# Fitting a helical minibinder to an S100-type protein

A protein surface that mixes oily side chains with charged ones poses a problem of balance. Covering leucine, methionine and phenylalanine releases water and favors association, but covering a charge is costly unless it finds a partner. The site considered here is such a mixture, and it belongs to an S100/CaBP-9k-type calcium binding subdomain-containing protein from the cichlid subfamily Pseudocrenilabrinae.

The target sequence, which may be one domain of the protein: MEPQMSKLEEAMEKVLDIFKQKCTRSQTMMKKDLKRTLRAELDNWLQNCKDKTKRDNILRELDENPHDCVNFDEFVYYVTRLMMCSHYYFQK

The starting design, an 86-residue minibinder: SETIERYKAELFDLAGDLAREAEAEGIPLTPESLAFIDFVILLLVLAQARLPTPEDQAEQHESTKRTVRKVVRELIEAQRRQLAAQ

Co-folded model of the target and the binder:
Amino acid sequence: MEPQMSKLEEAMEKVLDIFKQKCTRSQTMMKKDLKRTLRAELDNWLQNCKDKTKRDNILRELDENPHDCVNFDEFVYYVTRLMMCSHYYFQK
Amino acid sequence: SETIERYKAELFDLAGDLAREAEAEGIPLTPESLAFIDFVILLLVLAQARLPTPEDQAEQHESTKRTVRKVVRELIEAQRRQLAAQ
């Protein structure tokens, strides 16, 4: 296809790698492990979040059924929600 | 594959329909939000393509459609709040 990936393609592969690195052979992870992963990988954004109530509510959803599993799409969804409430670009 | 390309097209159509509906209601998404939606779709399609069987891909695609709707709606609501604050 291409001799070299673009920066955007590399970024997308890195997001997949973070998830695959931390999921089990079933390509899922428990919500409790997802919460740990999000705190570790998004620490700077979470600490600087202006809408702390929305941040905490999102993270609390993962506590409601901590042994339920999530796939990659759900991982991306939670990353998106936390980014929107915590990253300066989306906090106006 | 042809299946993954079809799924990708469906996701872009779904997101485009939602964005056009929001714009018609006075909530046009920013170019940055539209680019982010494109990024999310491509990322999810990449994940679909790595699944080992067409059956797994099809099952995942139903979940992916739900996720795309949720992401786009989150961006629309954020834009609604932004415009209301002006």

All structures and outcomes below came from computation, not from experiment. Each trial made one or more replacements in the binder and was ranked against the best design so far. The starting design had no reliably predicted position on the target.

Trial 1. Leu43Asp, in the binder's second helix, was predicted to be deleterious. Neither version could be placed with confidence, so contacts could not explain the result. Aspartate is a poor helix former and costly to bury, either of which may have mattered.

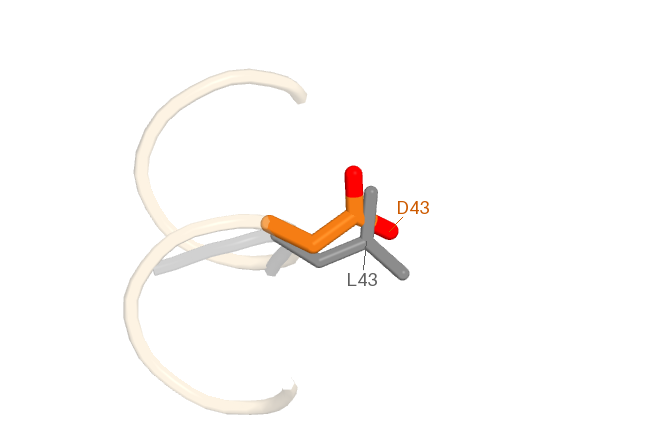
Leu43Asp, with the old binder laid onto the new pose and no target residue near enough to draw; close-ups show the old side chain in gray, the new in orange and any target residues in blue. These views use one predicted model apiece and draw its polar contacts as dashes; only those that persist from model to model count as bonds in the text.

Trial 2. Glu74Asp, in the third helix, underperformed the starting design in silico. The replacement kept the negative charge but shortened the side chain by one carbon. Lost reach or helix stability could account for this, although the binding geometry remained uncertain.

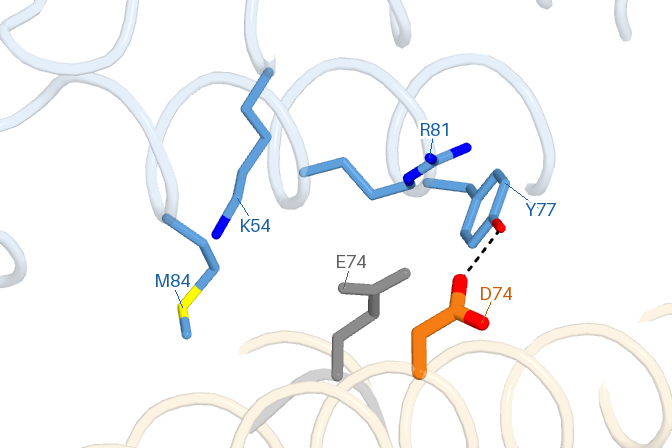
Glu74Asp with target Lys54, Tyr77, Arg81 and Met84.

Trial 3. With Val71Lys, also in the third helix, predicted affinity decreased. A compact nonpolar side chain became long and charged, perhaps where a charge was hard to accommodate. There were no dependable contacts to check this against.

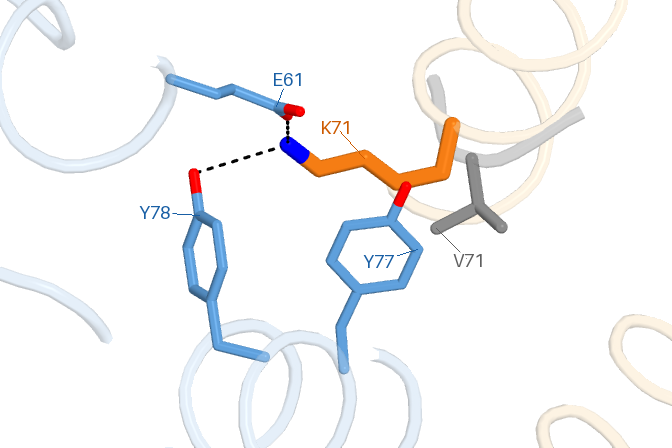
Val71Lys, with the old binder laid onto the new pose, beside target Glu61, Tyr77 and Tyr78.

Trial 4. Gln82Arg was predicted to be neutral. Adding a positive charge near the end of the third helix left the binder's placement unresolved, and the replacement was not kept.

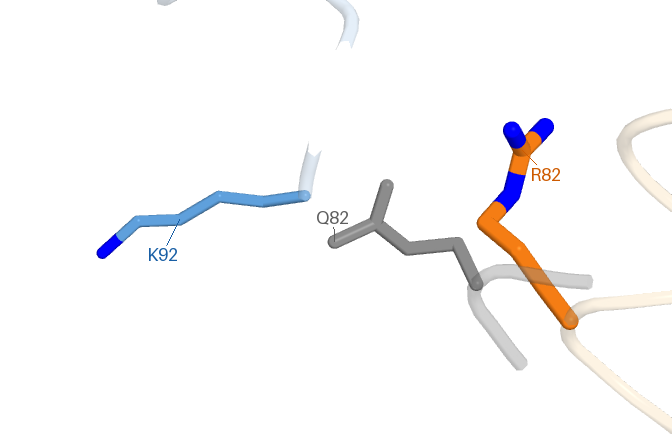
Gln82Arg with target Lys92.

Trial 5. Ala47Val + Lys70Ala gave weaker predicted binding. The pair put a branched side chain in the second helix and removed a charge from the third. With no trustworthy model of the complex, and both changes made at once, the cause stayed open.

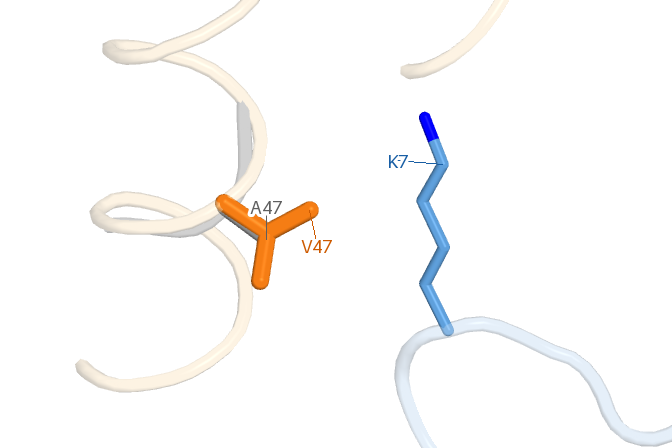
Ala47Val, with the old binder laid onto the new pose, beside target Lys7.

Trial 6. Leu51Pro + Lys70Asp was predicted to destabilize the complex. Proline restricted the backbone of a binder loop, while aspartate reversed a charge on the third helix. Either could have been costly, and the uncertain structure did not distinguish them.

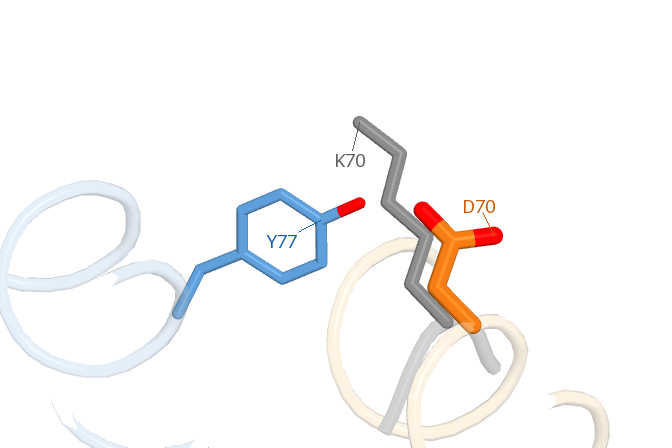
Lys70Asp with target Tyr77.

Trial 7. Lys70Met on its own lowered predicted affinity. Methionine kept much of lysine's length without its charge, but no reliable contacts showed why that exchange was unfavorable.

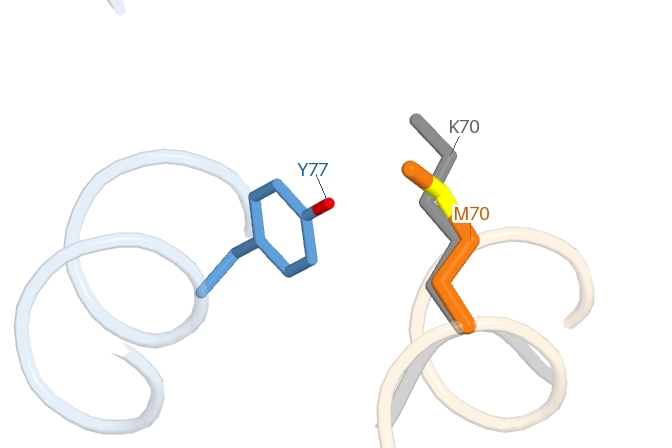
Lys70Met with target Tyr77.

Trial 8. Leu42Arg + Val71Ala underperformed in silico. One replacement added a charge to the second helix, and the other trimmed a nonpolar side chain on the third. The binder still lacked a settled position, and this trial could not separate their effects.

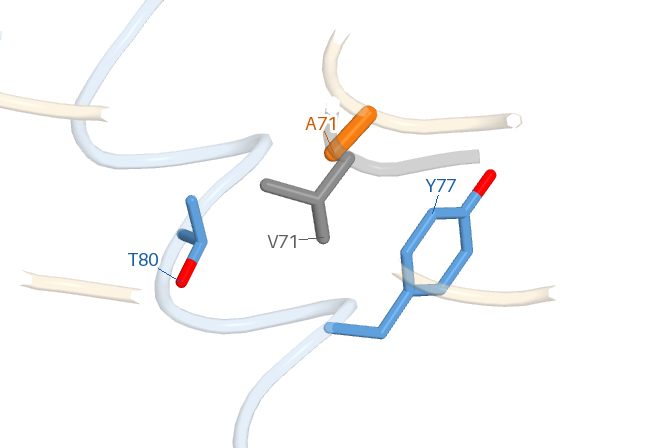
Val71Ala with target Tyr77 and Thr80.

Trial 9. Leu43Trp was predicted to be deleterious, so the starting design remained the best so far. Again the geometry was too uncertain to interpret. Since both a small charged residue and a bulky aromatic one had fared worse, position 43 seemed to prefer a medium-sized hydrophobic side chain.

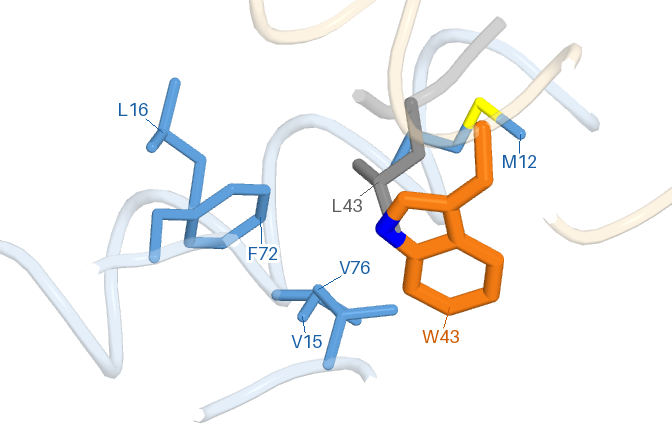
Leu43Trp with target Met12, Val15, Leu16, Phe72 and Val76.

Trial 10. Phe36Leu + Ala47His, both in the second helix, increased predicted affinity, and the binder now took up a well-defined position. Its Leu36 lay against target Thr80, Met83, Met84 and Phe90, while His47 met target Leu16 and Phe72. Leucine may have fitted its patch more easily than a rigid ring, and histidine may have filled space beyond alanine's reach. Neither could be credited alone, and both were carried forward.

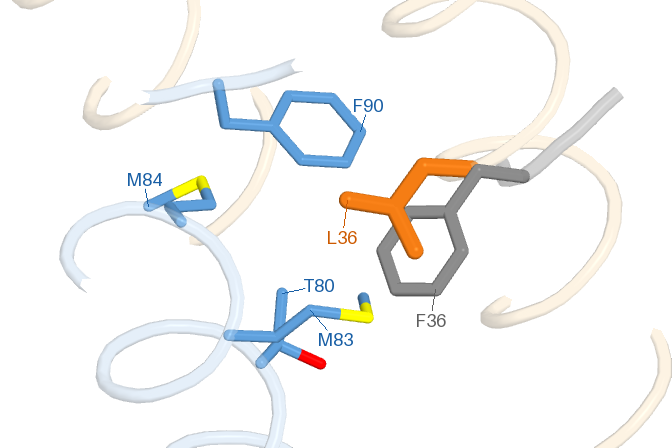
Phe36Leu with target Thr80, Met83, Met84 and Phe90.

Trial 11. Lys70Phe left predicted binding about the same. Both side chains rested against target Tyr77, suggesting that an aromatic ring offered little beyond what lysine's carbon chain already supplied. Lys70 stayed.

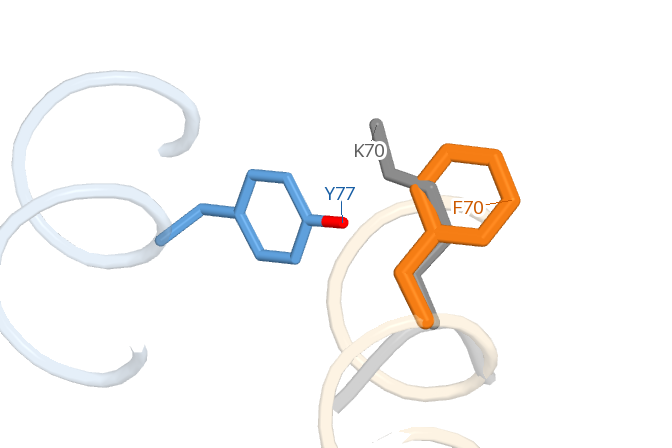
Lys70Phe with target Tyr77.

Trial 12. Ala78Ile, in the third helix, was predicted to stabilize the complex greatly. Alanine had made no consistent contact with the target, whereas isoleucine reached target Met84. Elsewhere, binder Gln82 gained a hydrogen bond to the backbone of target Phe90, and binder Leu36 lost contact with target Met83. The larger side chain probably covered exposed nonpolar surface and may have steadied the helix beside the target's loop. Ile78 joined the best design so far.

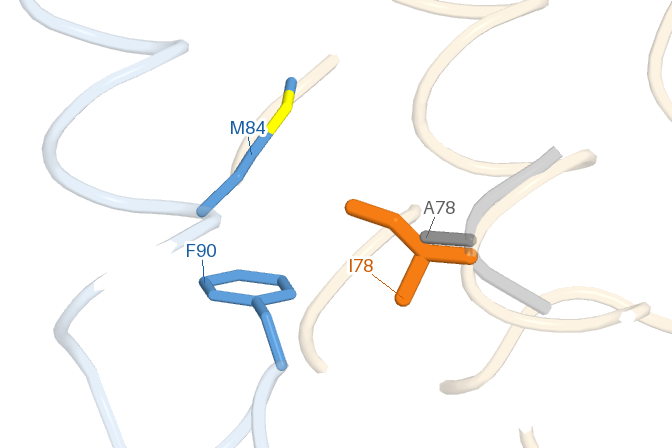
Ala78Ile with target Met84 and Phe90.

Trial 13. With His47Ala + Gln82Arg, predicted binding was far weaker. Binder position 47 kept its contact with target Phe72 but lost Leu16. Binder Arg50 now lay against that leucine, close to the like charge of target Lys20. Arg82 preserved the hydrogen bond to the backbone of target Phe90 and added packing against Phe90 and Lys92, while binder Leu36 regained target Met83. The loss of histidine seemed the likelier cause, since Gln82Arg alone had been neutral, though in a different background. Neither replacement was kept.

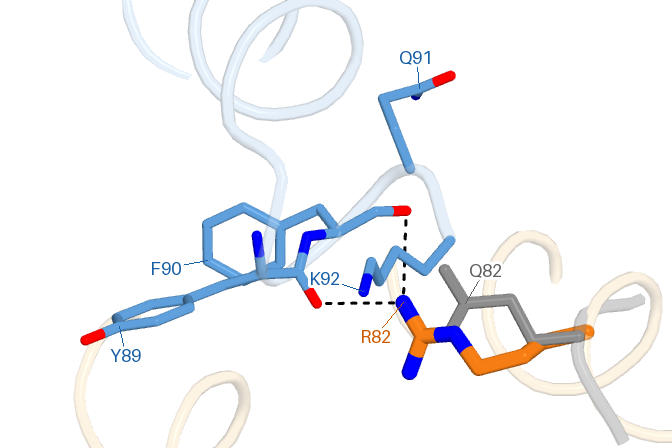
Gln82Arg with target Tyr89, Phe90, Gln91 and Lys92.

Trial 14. Leu44Phe, in the second helix, was predicted to destabilize the complex. Leucine had touched target Phe72, Asp73 and Val76, and phenylalanine lost the contact with Phe72. New contacts from binder Leu36 to target Met83 and from binder Thr67 to target Tyr77 did not compensate. The ring may have been the wrong shape for this spot, and Leu44 was retained.

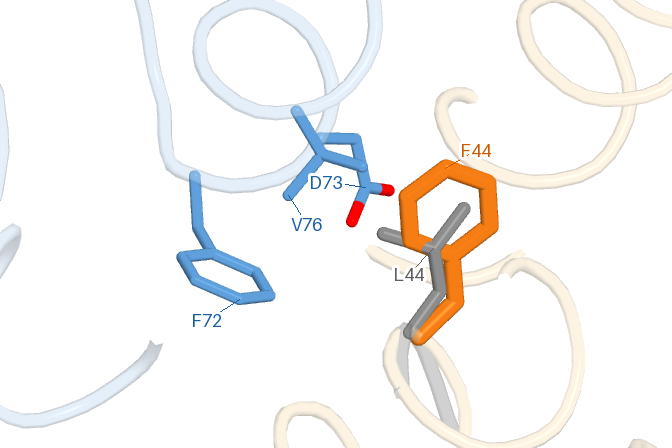
Leu44Phe with target Phe72, Asp73 and Val76.

Trial 15. Leu42Ser + Leu43Phe sharply decreased predicted affinity. Serine only grazed target Met12, which Leu42 had packed against, while Phe43 kept leucine's target partners Met12, Val15, Phe72 and Val76. Binder Val40 lost target Val76, although binder Leu36 and Leu46 picked up target Met83 and Met12, respectively. Reduced cover at position 42, crowding at position 43, or both could explain the drop. The pair was discarded.

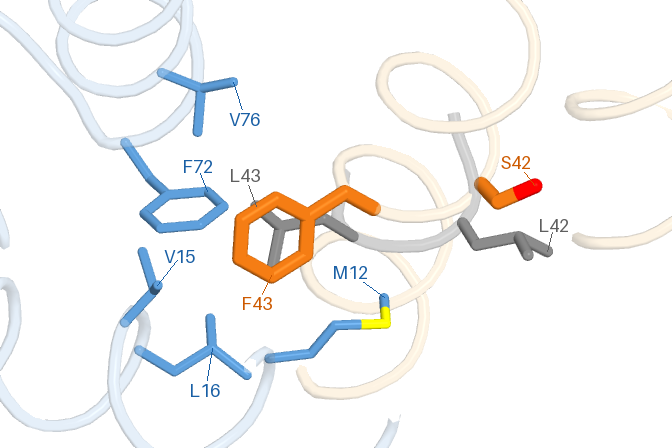
Leu42Ser + Leu43Phe with target Met12, Val15, Leu16, Phe72 and Val76.

Trial 16. Leu42Arg outperformed the best design so far in silico and was kept. Arginine lay against target Met12 just as leucine had, so the contacts did not explain the gain. Its carbon chain may have preserved the packing while its charged tip faced water. This result also suggested that Val71Ala had been the liability in trial 8, although the backgrounds differed.

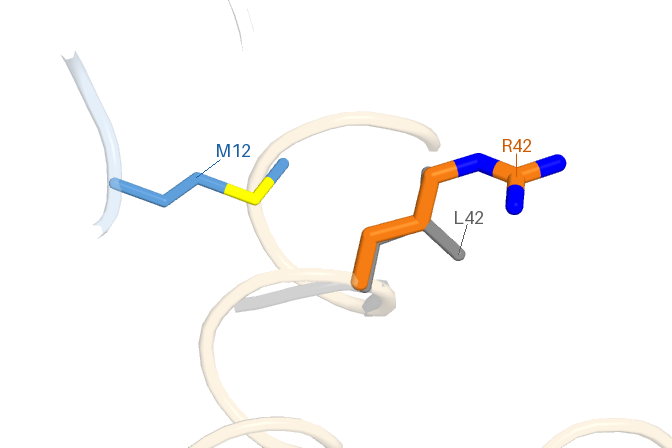
Leu42Arg with target Met12.

The best design overall carried Phe36Leu + Leu42Arg + Ala47His + Ala78Ile. Its predicted binding was far stronger than that of the starting design, and its interface was modelled with confidence.

Its sequence: SETIERYKAELFDLAGDLAREAEAEGIPLTPESLALIDFVIRLLVLHQARLPTPEDQAEQHESTKRTVRKVVRELIEIQRRQLAAQ

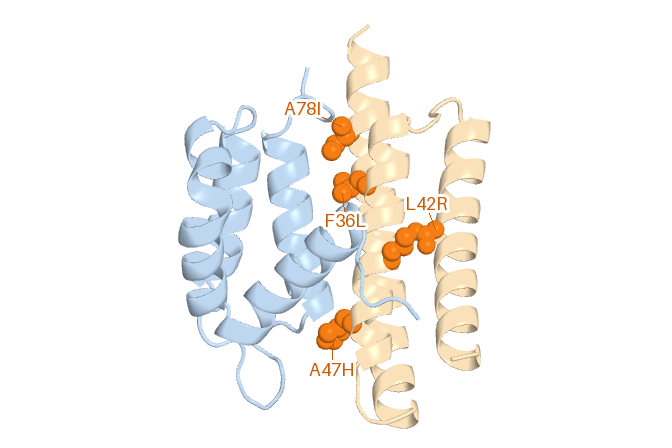
The final complex, with the target in pale blue, the binder in pale orange and the side chains that differ from the start as orange spheres.

Against this target, the predictions favored a hydrophobic face built from two binder helices. On the second helix, Leu36 met target Thr80 and Phe90, while Phe39, Val40, Leu43, Leu44 and Leu46 together covered target Leu8, Met12, Val15, Leu16, Phe72 and Val76. Position 47 appeared to need enough reach for target Leu16, as histidine had, and position 42 did best with a long arginine alongside target Met12. On the third helix, Val71 met target Tyr77 and Thr80, and the aliphatic Leu75 and Ile78 covered target Met84.

Polar partners completed the modelled interface. Binder Glu74 formed salt bridges with target Lys54 and Arg81 and a hydrogen bond with Tyr77, which may explain why the shorter aspartate was disfavored. Binder Arg50 paired with target Glu13. Hydrogen bonds also linked binder Gln60 and Thr64 to target Asp73, binder Ser63 to target Asn71, and binder Gln82 to the backbone of target Phe90.

The predictions argued against charges at binder positions 43 and 71, aromatic bulk at 43 and 44, and, less certainly, very small side chains at 42, 47 and 71. Nothing tried at position 70 improved on lysine. Overall, they favored filling open nonpolar space with moderately sized side chains, keeping the central leucines, and giving the target's charges partners long enough to reach them.